# Designing a minibinder against a helix-turn-helix transcriptional regulator

The starting design is a 73-residue binder with three helices, set against a helix-turn-helix transcriptional regulator. All structures and effects on binding described here come from computation, not experiment.

Target sequence: MDDIWETLGRERVATPFASGCASRVVLDHVTSKWGVLVMVALAEEPRRWGELRRRIEGISEKMLAQTLRALEADGFVLRESHGTVPPRVDYSLTPLGHELAAVLVPLVRWVGDNVHRTSLPLARAS

Starting design: SSPLEEFGKEMVRFLDSFKPKDDYERQLVSIIKAAAKLIVRLEEEGRDMPALKSFLLEIIRIFLEHLKKHQRQ

Backbone model:
């Protein structure tokens, strides 16, 4: 246990993070309020636009479209347009998206389960 | 393999052998392990996503501290 803690304290495993616009943009998408919720909702199951909008209470059509477009461009969300009448579009997670959701889903659950244990100033930071 | 990939693999091995005391620790372990596994996957595939990797390392750091504090109390 202590060896692991000491390893994290050393710069050799510290983030080799260089400030880059593209890298920062991807992080902003997946850690945003709406980005996290879209990822979590799609981790449950693939969804059509209307289902996803209903699942995420309070999201506007503009914000949902913007969020999905960003997550698709980042490689986390797959958009499949079916040539049916009426048109049908399904959203799902890519394999990389599922790996990311494996981090985000338990994190969201932890926050919900532990809100009374922590005095986290979460609500005003967005 | 890179040092970050080796760190991720060692973290997973450590957590696989870790015996959580309760559901809270099980939850923490699950978060840390998932973050470490994704780091390993990104490094193995040679993906250039340094901001995501930095975020995952911060998740590991934060939640290891929660685990450490819980074990002392």
């Amino acid at each position: 246990m202590d060896d692991i803690w000491e390893t994290l304290g050393r710069e050799r495993v510290a983030t080799p993070f260089a400030s880059g616009c593209a890298s920062r943009v991807v992080l902003d998408h997946v850690t945003s309020k709406w980005g996290v919720l879209v990822m979590v909702a799609l981790a449950e199951e693939p969804r059509r636009w209307g289902e996803l909008r209903r699942r995420i209470e309070g999201i506007s059509e503009k914000m949902l479209a913007q969020t999905l477009r960003a997550l698709e461009a980042d490689g986390f969300v797959l958009r499949e347009s079916h040539g049916t009448v009426p048109p049908r579009v399904d959203y799902s997670l890519t394999p990389l998206g599922h790996e990311l959701a494996a981090v985000l889903v338990p994190l969201v659950r932890w926050v919900g389960d532990n809100v009374h244990r922590t005095s986290l100033p979460l609500a005003r930071a967005s | 393999s890179s040092p970050l990939e080796e760190f991720g693999k060692e973290m997973v091995r450590f957590l696989d052998s870790f015996k959580p005391k309760d559901d809270y620790e099980r939850q923490l372990v699950s978060i840390i392990k998932a973050a470490a596994k994704l780091i390993v996957r990104l490094e193995e595939e040679g993906r250039d996503m340094p901001a995501l990797k930095s975020f995952l390392l911060e998740i590991i750091r934060i939640f290891l501290e929660h685990l450490k504090k819980h074990q002392r109390q």

Binder helix 2 lies along the target helix carrying E99, V103 and W110, with binder R41 forming a salt bridge to E99. Helix 3 reaches from the target's S23, L27 and T31 across to L107 and W110, while helix 1 meets the target's N-terminal region. Each candidate makes one swap in the running best, initially the starting design, and is compared with it.

## 1. F63->Y

Binder F63, in helix 3, rests against the target's L107 and W110. Tyrosine here is expected to hurt, and the starting design stays. The candidate cannot be placed on the target with confidence, so its contacts are unknown. The added hydroxyl may be hard to accommodate on this nonpolar patch.

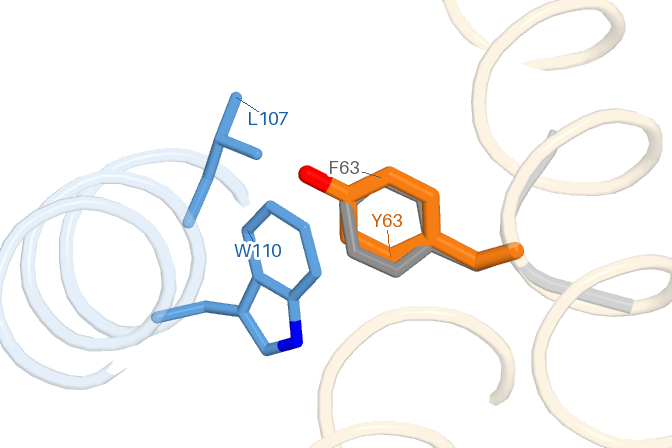
F63->Y is overlaid on the earlier pose, with the old side chain gray, the new one orange and target L107 and W110 blue. Only one of the repeated predictions is pictured each time, with dashes for its possible hydrogen bonds; only those that persist from model to model count as bonds in the text.

## 2. F14->G

In helix 1, binder F14 touches the target's M1. Removing its side chain is expected to make little difference, and the swap is not kept. Glycine has no stable target contact, while binder L38 picks up target V103. The M1 contact seems dispensable.

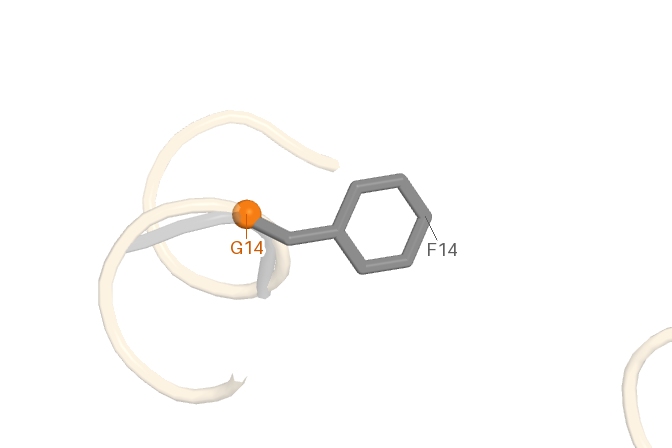
F14->G is shown with the old binder overlaid on the new pose and no target residue near enough to draw.

## 3. P50->E

Binder P50 sits at the start of helix 3, against the target's S23. The swap is expected to help greatly and becomes the running best. Glutamate only grazes S23; elsewhere, binder L57 gains target W5 and binder H66 loses target W110. These contacts do not explain so large a gain, though an acidic residue may suit the helix's positively polarized N-terminal end.

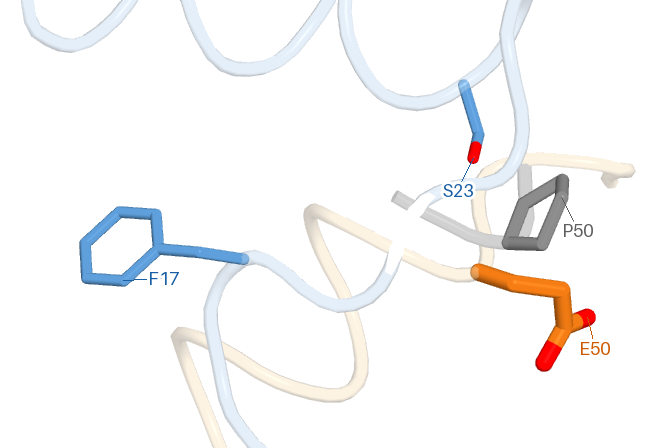
P50->E is shown with target F17 and S23.

## 4. R47->Y

From a binder loop, R47 brushes the target's D74 and L96. No real change is expected from tyrosine, so arginine stays. The ring settles on L96 and binder S54 meets target P16, but these additions apparently count for little.

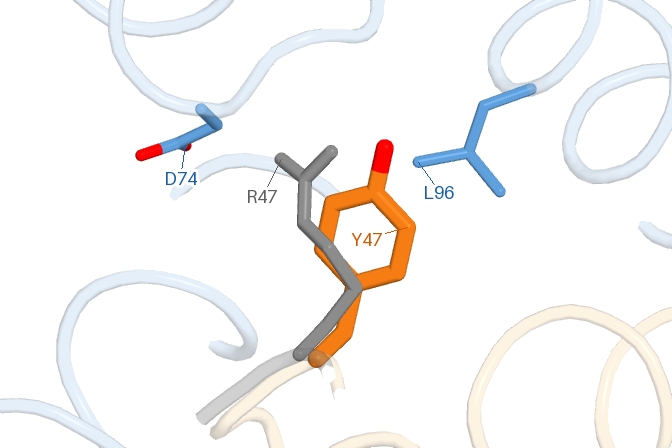
R47->Y is shown beside target D74 and L96.

## 5. E50->M

Binder E50 makes only glancing contact with the target's S23. Methionine is expected to hurt and is dropped. It lies against target T15 and has a backbone hydrogen bond with S23, while binder L57 shifts from target W5 to R12. Since both proline and methionine fare worse than glutamate, charge or polarity may matter more here than packing.

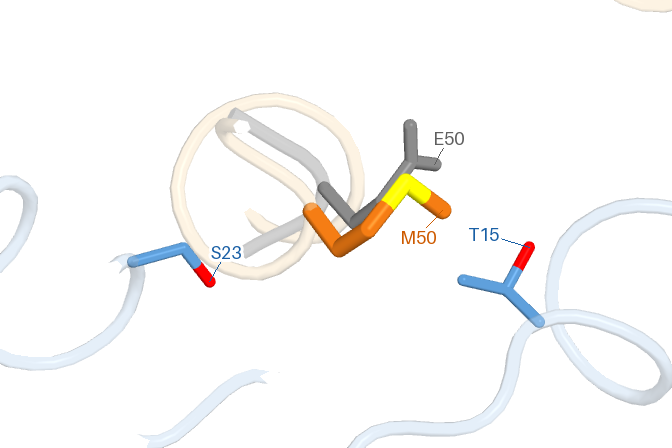
E50->M is shown with target T15 and S23.

## 6. L4->F

Binder L4, early in helix 1, has no lasting contact with the target. The swap is expected to be neutral and is left out. Phenylalanine just reaches target V13, probably too lightly to matter. Binder R47 gains target L96, while binder Y24 and L57 lose target R117 and W5, respectively.

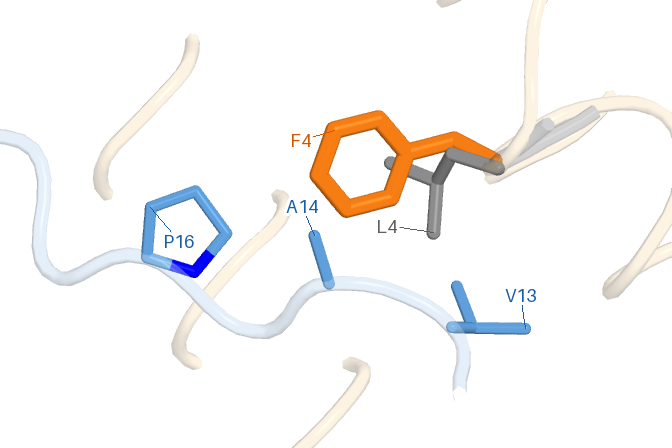
L4->F is shown near target V13, A14 and P16, with the old binder overlaid on the new pose.

## 7. K53->A

Binder K53 lies in helix 3 without a consistent target partner. Trimming it to alanine is expected to hurt, so lysine remains. Alanine also has no partner, and binder R47 gains target L96. The contacts leave the loss unexplained.

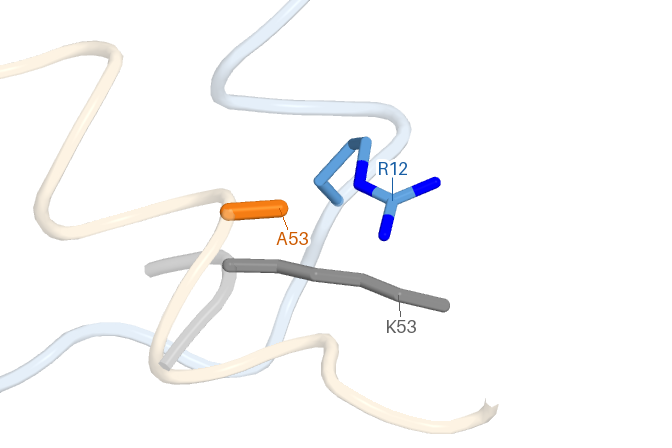
K53->A is shown near target R12.

## 8. F55->L

The ring of binder F55, in helix 3, covers the target's L27 and T31. Leucine is expected to hurt badly and is discarded. It keeps L27 but loses T31, suggesting that this site needs a larger hydrophobic side chain.

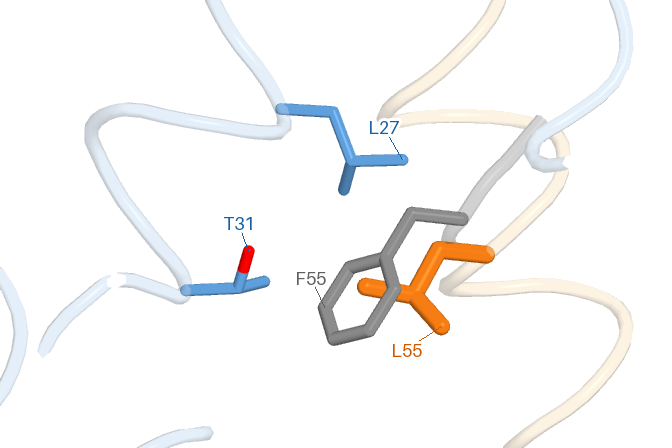
F55->L is shown against target L27 and T31.

## 9. Q27->R

In helix 2, binder Q27 leans on the target's W110 and hydrogen-bonds to D113. The swap is expected to hurt, and glutamine is retained. Arginine forms a salt bridge with D113 but brings its positive charge close to target R109. It also loses W110, as do binder Y24 and L28, and Y24 leaves target R117. Repulsion and lost packing probably outweigh the salt bridge.

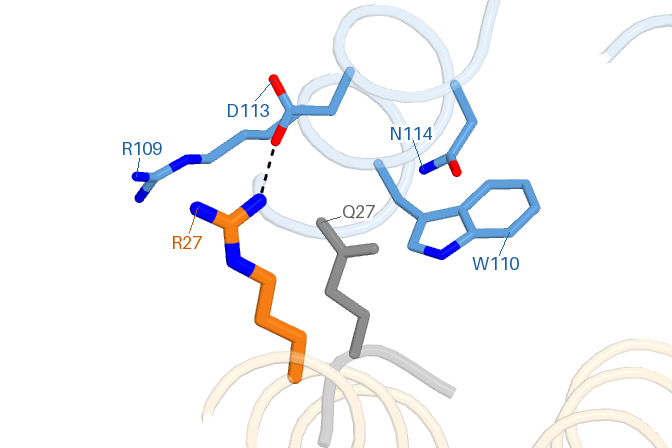
Q27->R is shown among target R109, W110, D113 and N114.

## 10. E10->R

Binder E10, in helix 1, makes no regular contact with the target. Reversing its charge is expected to hurt, leaving the running best unchanged. Arginine hydrogen-bonds to target T7, binder F14 gains target M1 and I4, and binder R47 gains target L96, while binder L57 loses target W5. These mostly added contacts do not account for the decline.

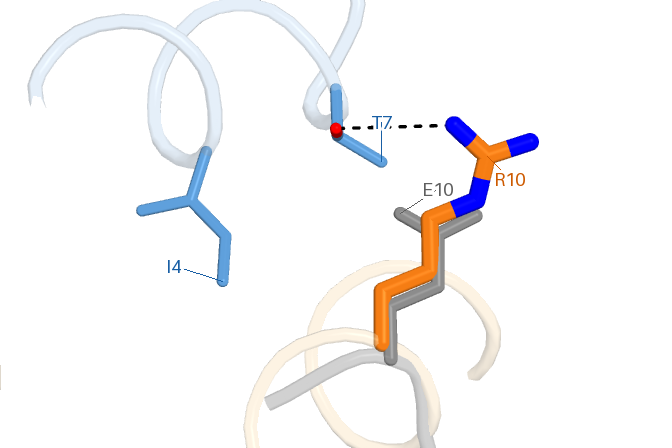
E10->R is shown with target I4 and T7.

## 11. L52->T

Binder L52, in helix 3, lightly touches the target's L27, V30 and F76. Threonine is expected to hurt severely and is not adopted. No reliable binding arrangement emerges. A shorter, polar, beta-branched residue may both disturb the helix and fit poorly beside these hydrophobic groups.

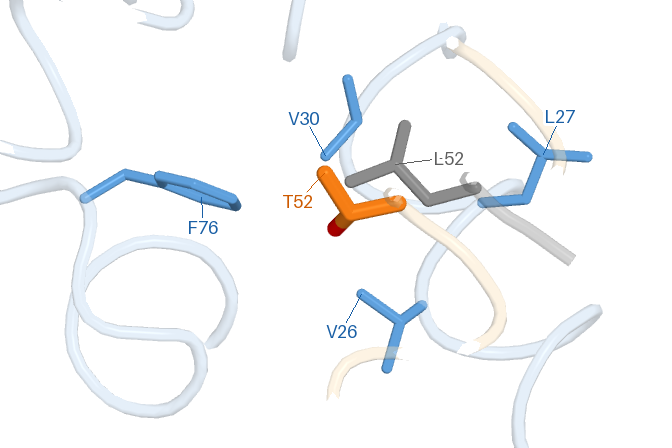
L52->T is shown near target V26, L27, V30 and F76.

## 12. F7->L

In the running best, helix 1 places F7 against the target's W5 and L8. The swap is expected to hurt, so it goes no further. Leucine holds only L8, and losing the aromatic contact with W5 is a plausible cause.

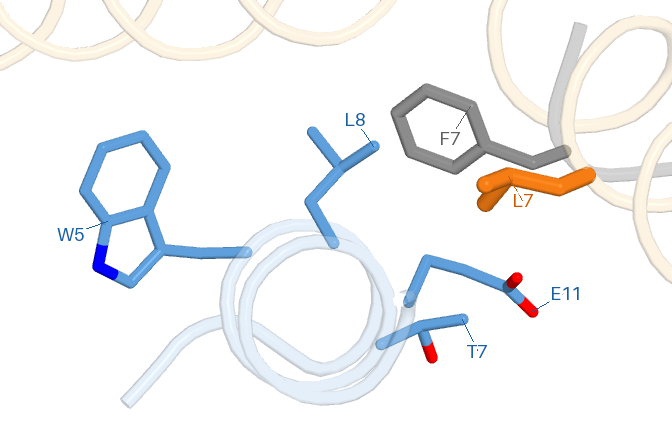
F7->L is shown with target W5, T7, L8 and E11.

## 13. A35->S

Binder A35, in helix 2, skims the target's V103. Serine is expected to help, and this candidate takes over as the running best. Its contact with V103 is just as faint, although binder F14 regains target M1. That contact seemed dispensable earlier, so the reason for the gain is unclear.

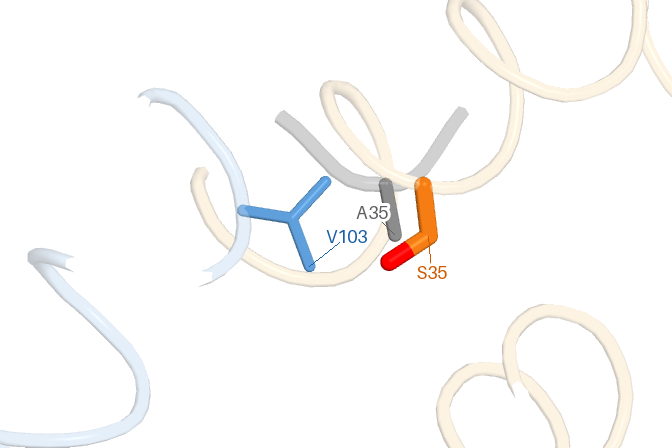
A35->S is shown beside target V103.

## 14. F7->Y

Binder F7 still rests on the target's W5 and L8. Adding a hydroxyl is expected to hurt, and phenylalanine stays. Tyrosine only grazes target L8 and E11, while binder F14 moves onto W5 and L8, and binder F18 onto W5. Binder R61 loses W5, and binder K68 loses its salt bridge with target D2. Together with the leucine result, this suggests a preference for a wholly nonpolar ring.

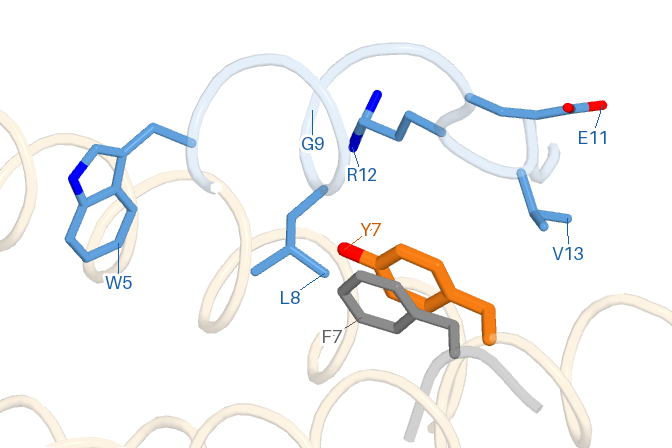
F7->Y is shown with target residues including W5, L8 and E11.

## 15. P3->Q

Near the binder's N-terminus, P3 has no persistent target contact. With glutamine, binding is expected to stay about level, and the swap is set aside. The new side chain brushes target T7, L8 and E11, and binder L4 gains L8. Losses may offset this: binder F14 leaves target M1, binder F63 leaves target L120, and binder K68's salt bridge to target D2 breaks.

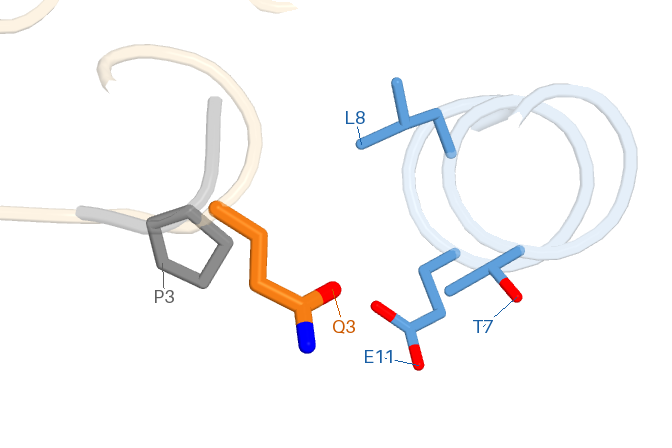
P3->Q is shown near target T7, L8 and E11, with the old binder overlaid on the new pose.

## 16. H66->F

Late in helix 3, binder H66 is back against the target's W110 in the running best. Phenylalanine is expected to hurt and is passed over. It keeps W110, but binder F63 loses target L120. The larger, nonpolar ring may disturb its neighbor's fit.

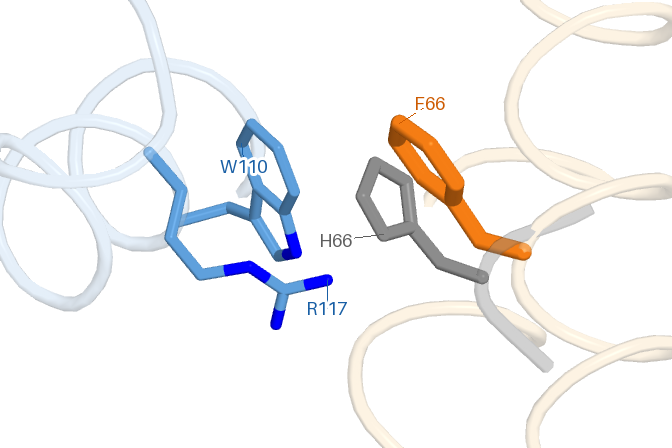
H66->F is shown with target W110 and R117.

## 17. F55->W

Binder F55 spans the target's L27 and T31. Tryptophan is expected to help, giving a new running best. It keeps both contacts, extends to target L107 and L122, and hydrogen-bonds to the backbone of target P121. The larger ring probably fills space that phenylalanine and leucine leave open, while also supplying a hydrogen-bond donor.

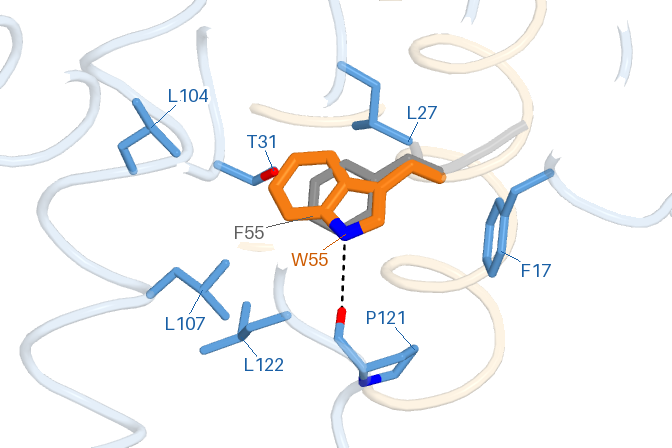
F55->W is shown among target residues including L27, T31, L107, P121 and L122.

## 18. F63->G

Binder F63 now nestles against the target's L107, W110 and L120. Glycine is expected to hurt a great deal, so the running best stands. No stable target contact remains at this position. The swap probably leaves a hydrophobic gap and may also loosen helix 3.

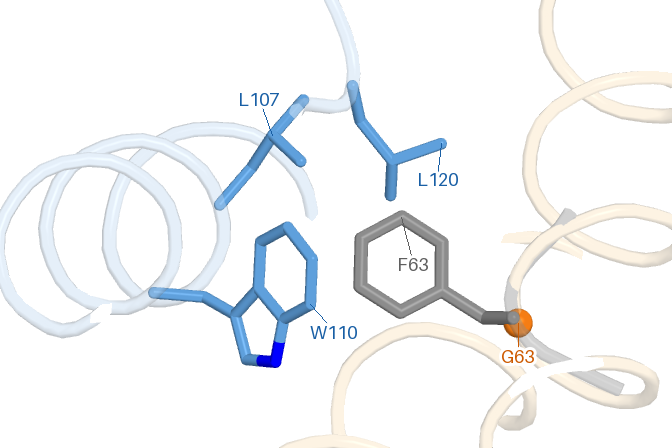
F63->G is shown with target L107, W110 and L120.

## The final design

Candidate 17 is the best overall, carrying P50->E, A35->S and F55->W. It is predicted to bind far better than the starting design, and its interface is modelled with confidence.

Final design: SSPLEEFGKEMVRFLDSFKPKDDYERQLVSIIKASAKLIVRLEEEGRDMEALKSWLLEIIRIFLEHLKKHQRQ

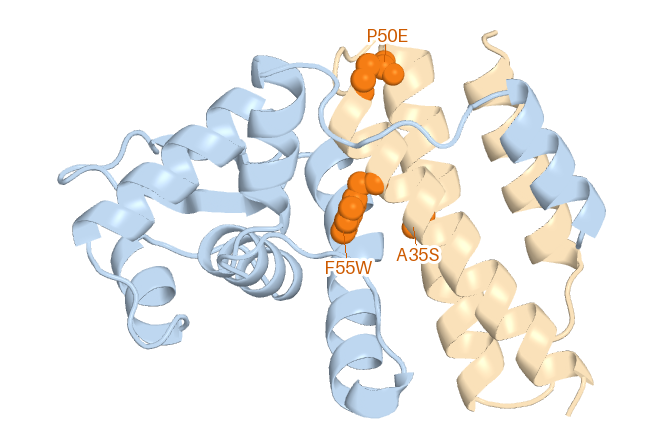
The final complex has the target in pale blue, the binder in pale orange and the changed side chains as orange spheres.

## What this target wants

The predictions favor large nonpolar side chains on binder helix 3: tryptophan at 55, bridging target L27, T31, L107 and L122, and phenylalanine at 63, against target L107, W110 and L120. They also favor leucine at binder position 52 and phenylalanine at 7, near target L8. Binder I31, A34 and L38 cover the target stretch from E99 to W110, and binder R41 pairs with target E99, though these positions are untested.

Around this hydrophobic center, the predictions prefer binder E50, S35, Q27 and H66, along with E10 and K53, whose value the contacts do not explain. They argue against shrinking binder positions 7, 52, 55 or 63, adding a hydroxyl to the rings at 7 or 63, or placing arginine at 27 near target R109. Extra contacts at the rim are not, in themselves, expected to help.